A phenylalanine on a loop, followed by a glycine and a serine, is the most distinctive residue of this site. It belongs to a Cyanovirin-N domain-containing protein from Favolaschia claudopus, here the target of a 70-residue helical minibinder. Nothing was tested at the bench: the structures and all effects on binding are a model's predictions.

Target: MHFFQTLTSFILASTCIGAAHALAVPDNNNALALRSPGELEARSNAAATCTLWTLIPNTANLRASCDTVDHKPHLTEIPISNCVANRNGGLACQKNGGAGGSCVFYDIKFGSTFFAISAHCKDDKGEIVTTVNFDMNQCFSNENGNLTC

Starting binder: MAKLIFNQVKAFVEKYDGKSDEEIERELIKLAKRQLKILGNKEVVEAMVEVIAKNLGKEASTFSQVYEEL

Co-folded model of the target and the binder:
Amino acid sequence: MHFFQTLTSFILASTCIGAAHALAVPDNNNALALRSPGELEARSNAAATCTLWTLIPNTANLRASCDTVDHKPHLTEIPISNCVANRNGGLACQKNGGAGGSCVFYDIKFGSTFFAISAHCKDDKGEIVTTVNFDMNQCFSNENGNLTC
Amino acid sequence: MAKLIFNQVKAFVEKYDGKSDEEIERELIKLAKRQLKILGNKEVVEAMVEVIAKNLGKEASTFSQVYEEL
Repeated sequence: MHFFQTLTSFILASTCIGAAHALAVPDNNNALALRSPGELEARSNAAATCTLWTLIPNTANLRASCDTVDHKPHLTEIPISNCVANRNGGLACQKNGGAGGSCVFYDIKFGSTFFAISAHCKDDKGEIVTTVNFDMNQCFSNENGNLTC
Repeated sequence: MAKLIFNQVKAFVEKYDGKSDEEIERELIKLAKRQLKILGNKEVVEAMVEVIAKNLGKEASTFSQVYEEL
């Protein structure tokens, strides 16, 4: 269980392909693509200022140490359901998404610029779909030491 | 600061992976005390210790003396 063999978290699939985005680039023409609130990266990217990510045992709740605006570490907790949805067995960023009601989370991993989690989720047919290393960093923001979305 | 804390976790795990529990605990006490002085937040230092223990394949209770020294 060593974090140092972590996947490089720049999940390329999370960048939109259709409309060119200055998204990854400042001139990405962010106006060219409609994105959900969770894709508005100005408020996401909690991994940049949070660390020590853990999944609280027997829960769907995250804990992390997040920097305040005064650059002090602050321990914070948030239910995954507040920011993540189960869409037909797949995980997606969605405010009040409720994923904890139909998913079992495990195997949180993190580095200096990413954090990810794996899950077993029920799809619309009630069958189990497994997601490995879902990029959580696009779903969560740090607001003055508190996790939010 | 979050990046600096992560670097401390990474460096400690890389250096002490495979060492005896006694050696790890002794050095982890030193690290935790330094970080408490720097960070001023005992709960964050305790979370750091928990993450280090997990990365070494140990339960947090393996290093119970660390918590008693804080």

The binder's helix 1 lies against target T49 to L52 and the loop from F110 to S112, while helix 3 meets target L52, S65, P73 and F110. Every swap is in the binder, and each design is compared with its parent, the best design so far.

Problem. What does A2P do at the start of helix 1?

Solution. Predicted binding is weaker. Binder A2 rests against target T49, C50 and T51, and its backbone hydrogen-bonds to target D67. Proline has no backbone NH to donate, which may explain why the binder settles elsewhere, with P2 against target T54.

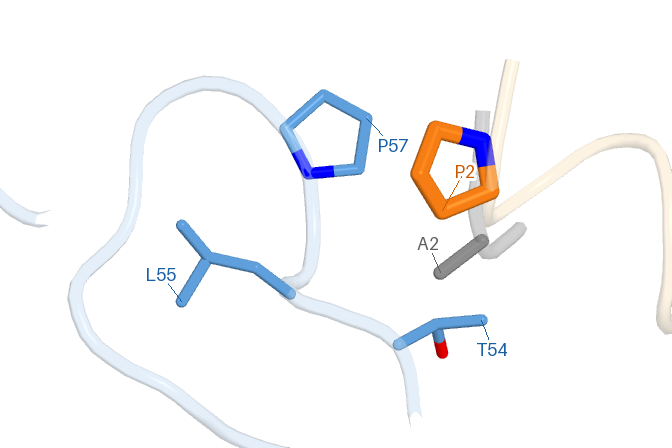
A2P near target T54, L55 and P57, with the old binder laid onto the new pose; the old side chain is gray, the new one orange and the target's residues blue. Here and below, any dashes link polar atoms that lie close in one sampled model; only those that persist from model to model count as bonds in the text.

Problem. How does helix 3 take A47T with V51A?

Solution. Computed binding hardly moves. Threonine fits more closely than alanine against target L52 and L75, but A51 gives up valine's contact with target F110 and only grazes L52. The pose shifts, and gain and loss may cancel. The parent stays.

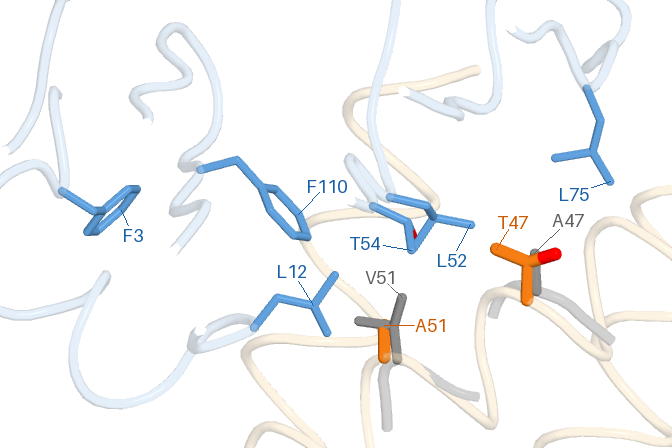
A47T and V51A with target L52, T54, L75 and F110.

Problem. What follows from F6H in helix 1 and M48F in helix 3?

Solution. The design scores far below the parent, and the model cannot place it reliably. In the parent, F6 covers target F110, G111 and S112, and M48 lies on target L52. Histidine is more polar than phenylalanine, and a rigid ring may not fit where flexible methionine does. Either swap could be responsible.

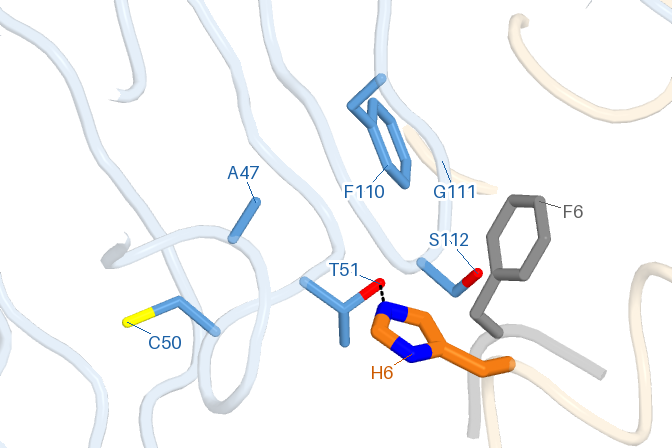
F6H with target T51, F110, G111 and S112.

Problem. Does N55D, in helix 3, change anything?

Solution. It is expected to reduce affinity sharply. Binder N55 only brushes the target's first three residues, whereas D55 lies against target P73 in a different pose. Losing such faint contacts does not explain the drop, though the added negative charge might disfavor the original arrangement.

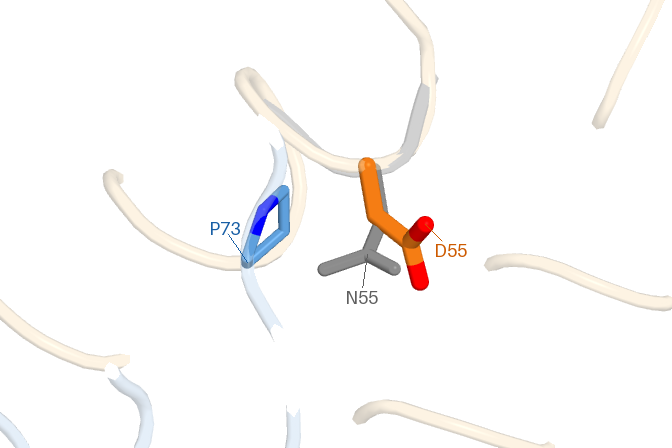
N55D beside target P73, with the old binder laid onto the new pose.

Problem. What happens with I5Y in helix 1 and L39F in helix 2?

Solution. Computed binding goes down steeply, and no dependable pose emerges. Binder I5 had sat against target T51 and L52, and binder L39 against target P73. Aromatic rings may crowd these aliphatic contacts, but the two effects cannot be separated.

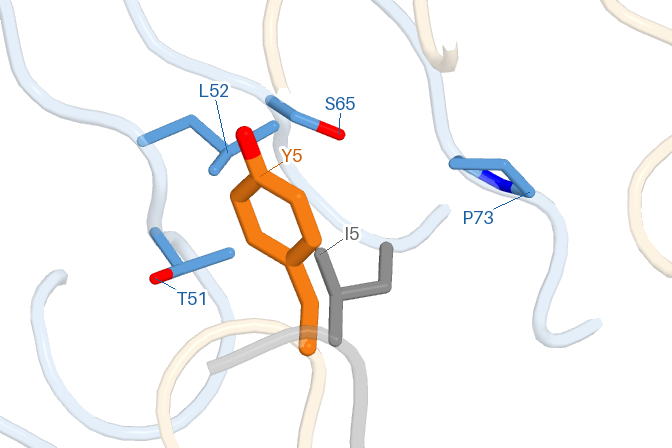
I5Y with target T51, L52, S65 and P73, the variant laid onto the earlier design's pose.

Problem. How do V9I in helix 1 and A47E in helix 3 compare with the parent?

Solution. They score about level with it and are not kept. Both original residues scarcely reach the target. Now I9 meets target L52, while E47 lies along target L52 and L75, hydrogen-bonds to T54 and forms a salt bridge with R63. The cost of drawing glutamate out of water may offset these gains.

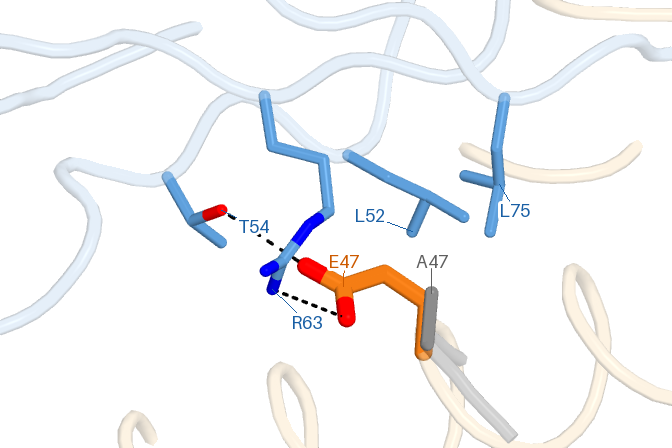
A47E with target L52, T54, R63 and L75.

Problem. What comes of G40E, in the loop before helix 3, with V44I in that helix?

Solution. Predicted binding is stronger, and this design becomes the parent. Binder V44 touched target S65 and P73; isoleucine, one carbon larger, spans P73, H74 and L75. Binder N41 loses its hydrogen bond to the target P73 backbone. Position 40 makes no lasting contact before or after, so broader nonpolar packing is a plausible cause, although neither swap is tested alone.

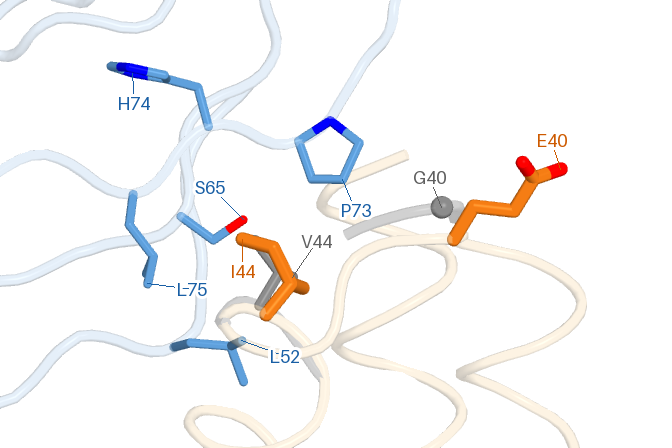
V44I and G40E with target S65, P73, H74 and L75.

Problem. What does I44H do at the same position in helix 3?

Solution. The design is far inferior by the score. Residue 44 leaves target P73, H74 and L75 and meets target F110 in a different pose. A flat, polar ring seems a poor substitute for a branched hydrocarbon on this patch.

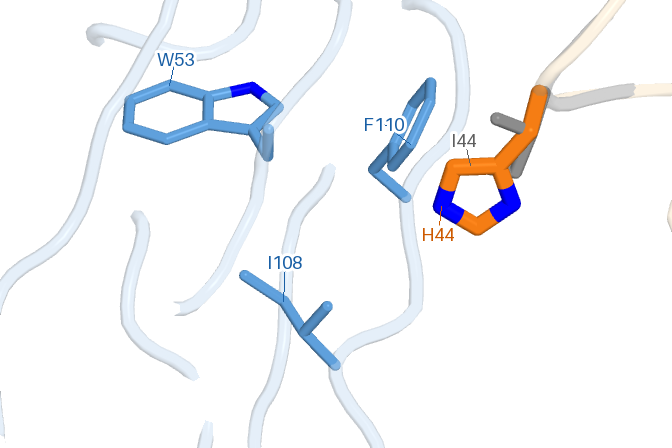
I44H near target W53, I108 and F110, with the old binder laid onto the new pose.

Problem. What is the effect of F6N in helix 1 with Q65K in helix 4?

Solution. Predicted affinity is essentially unchanged, so the parent remains. Asparagine only skims target T51 and the F110 loop that phenylalanine covered, and binder position 65 has no regular contact in either form. The ring at position 6 appears less important than its contacts suggest.

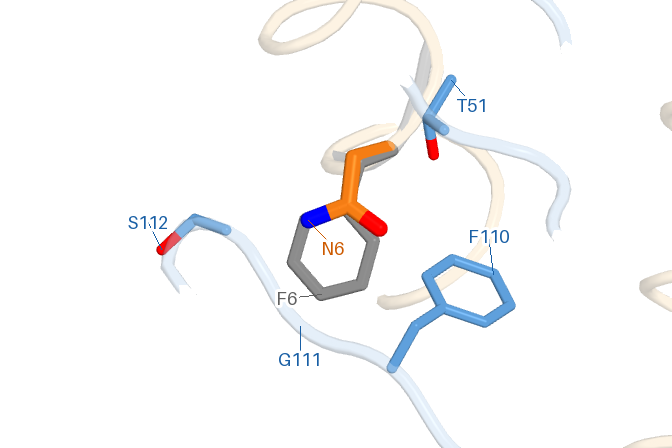
F6N with target T51, F110, G111 and S112, the old binder laid onto the new pose.

Problem. And F6D with V9I, both in helix 1?

Solution. Computed binding goes down. Aspartate trades the contacts with the target's F110 loop for a hydrogen bond to target T51. Binder position 9, formerly just within reach of target L52, now meets target F4. Since N6 and I9 each appeared in neutral designs, the charge at position 6 is a reasonable but unproven suspect.

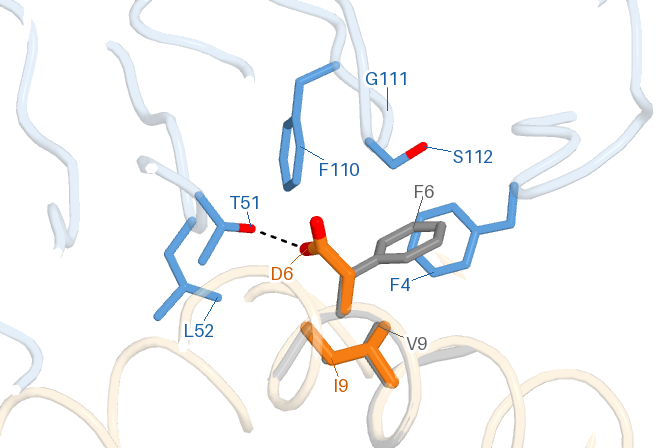
F6D and V9I with target F4, T51, L52 and F110, the old binder laid onto the new pose.

Problem. How does F6I fare on its own?

Solution. It scores much like the parent and is set aside. Isoleucine keeps nonpolar contact with target F110 and G111 but no longer reaches S112, whose backbone gains a hydrogen bond from binder K3. Position 6 evidently need not be aromatic.

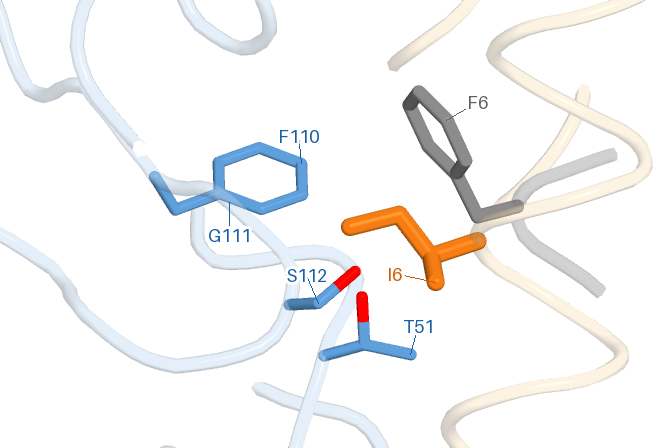
F6I with target T51, F110, G111 and S112.

Problem. What does Y67F do in helix 4?

Solution. It is expected to enhance affinity, and is carried forward. Removing the hydroxyl makes the ring more hydrophobic, but neither form stays in contact with the target. Elsewhere, binder K3 gains hydrogen bonds to the backbone of target A48 and S112. The effect is presumably indirect, perhaps through the way the binder's helices fit together.

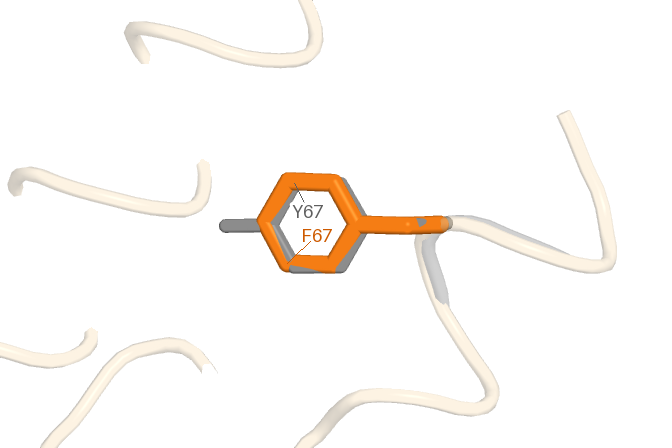
Y67F, with no target residue close enough to be drawn.

Problem. What results from M48N and E50D, both in helix 3?

Solution. Predicted binding is much weaker, and the binder's placement becomes uncertain. In the parent, M48 rests on target L52 and E50 forms a salt bridge with target R63. Asparagine offers leucine a polar partner, and aspartate keeps the charge but shortens its reach. Either could do the harm.

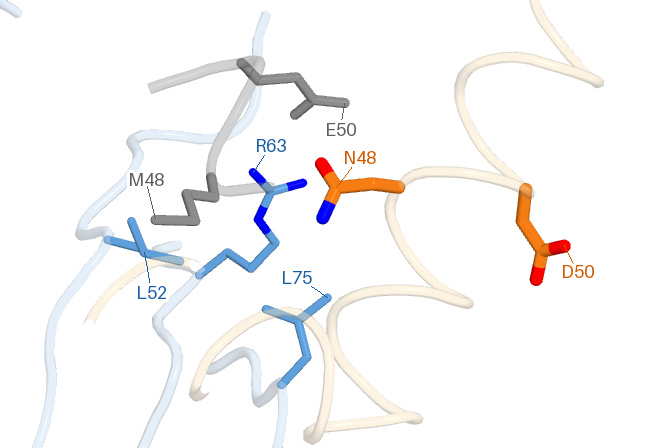
M48N and E50D with target L52, R63 and L75, the variant laid onto the earlier design's pose.

Problem. How does M1N, at the binder's tip, combine with E50W in helix 3?

Solution. The pair scores below the parent. N1 retains the backbone bond to target D67 and the contact with P73, and adds a hydrogen bond to the target H71 backbone. W50 lies against target T54 but cannot form the salt bridge with R63. The pose shifts and binder K3 lets go of target A48, so the losses may outweigh the additions.

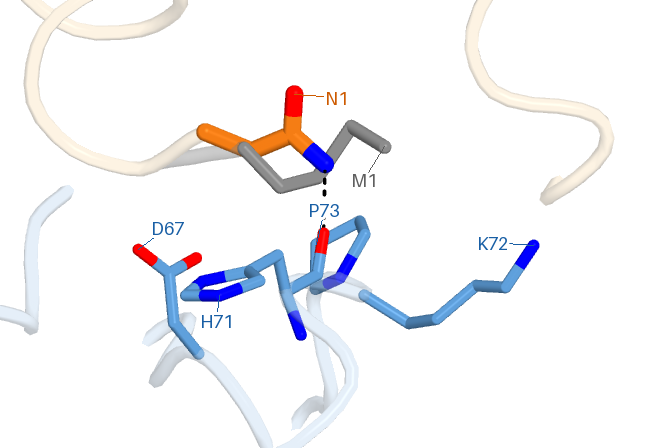
M1N with target D67, H71, K72 and P73.

Problem. What about F6P in helix 1 with I44K in helix 3?

Solution. Computed binding falls a long way, with no trustworthy pose. Proline can break the helix where F6 faced the target's F110 loop. Lysine brings a charge to where I44 lay among target S65, P73, H74 and L75. Both are plausible causes.

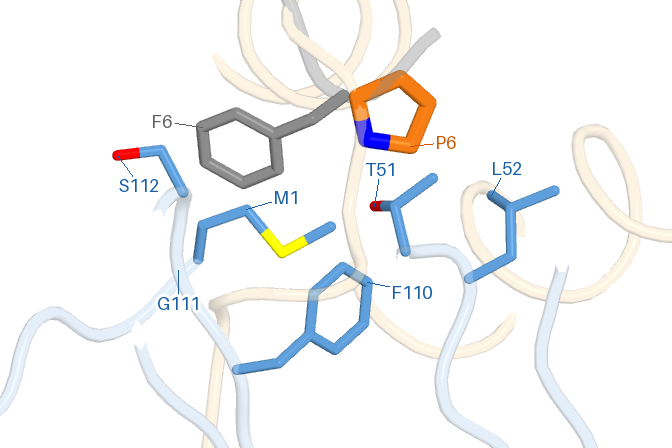
F6P with target T51, L52, F110 and S112, the variant laid onto the earlier design's pose.

Problem. What do A2L in helix 1 and V51I in helix 3 bring?

Solution. They are expected to reduce affinity greatly. Yet L2 keeps alanine's partners, target T49, C50, T51 and D67, and I51 keeps valine's, target L52 and F110. Only the bond from binder K3 to target A48 disappears. Crowding is possible, but the contacts do not account for so large a fall.

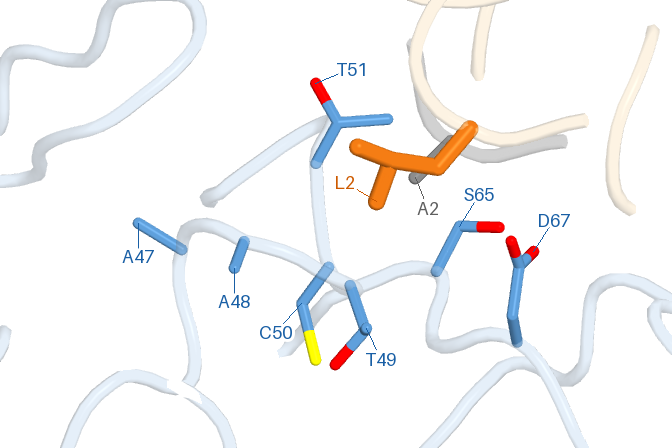
A2L with target T49, C50, T51 and D67.

Problem. Where do L4Y in helix 1 and K54S in helix 3 lead?

Solution. The design is superior by the score, and both swaps are kept. Binder position 4 has no persistent target contact as leucine or tyrosine, and the shorter serine drops lysine's glancing touch on target I108. Binder N41 regains its hydrogen bond to the target P73 backbone. A subtle reseating may help, but neither swap can be credited alone.

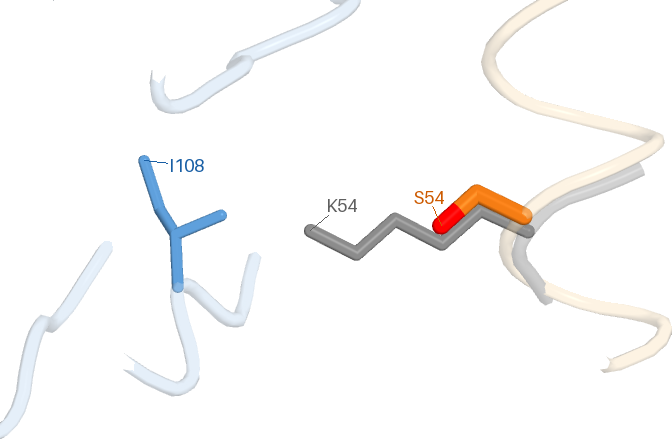
K54S beside target I108.

The best design overall carries L4Y, G40E, V44I, K54S and Y67F. Its predicted binding is far stronger than the starting binder's, and its interface is modelled with confidence.

Final binder: MAKYIFNQVKAFVEKYDGKSDEEIERELIKLAKRQLKILENKEIVEAMVEVIASNLGKEASTFSQVFEEL

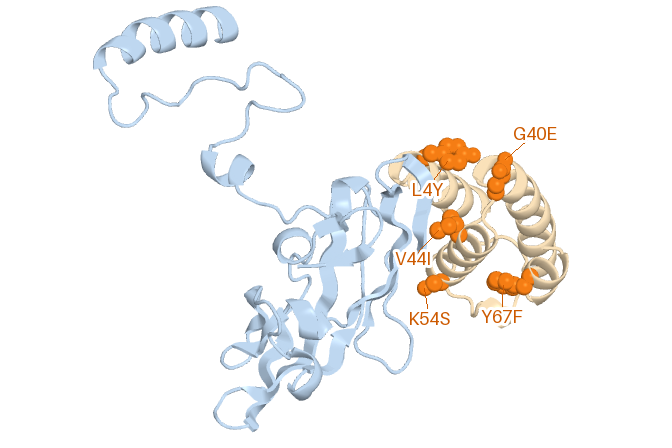
The final complex, with the target pale blue, the binder pale orange and side chains that differ from the start as orange spheres.

For this target, the predictions favor a nonpolar center of modest-sized side chains: binder I5, M48 and V51 around target L52, and I44 across target P73, H74 and L75. Around that center they favor small A2 with its backbone bond to target D67, K3 and N41 bonding to the target's backbone, and E50 long enough to reach target R63. Position 6, facing target F110, tolerates phenylalanine, isoleucine and apparently asparagine. Positions without direct contact also deserve attention, as Y67F shows.

The predictions argue most clearly against proline at 2, histidine at 44 and aspartate at 55. Paired swaps suggest, less firmly, avoiding extra bulk at 2, 5, 39, 48 and 51, histidine, aspartate or proline at 6, lysine at 44, asparagine at 48 and replacing E50.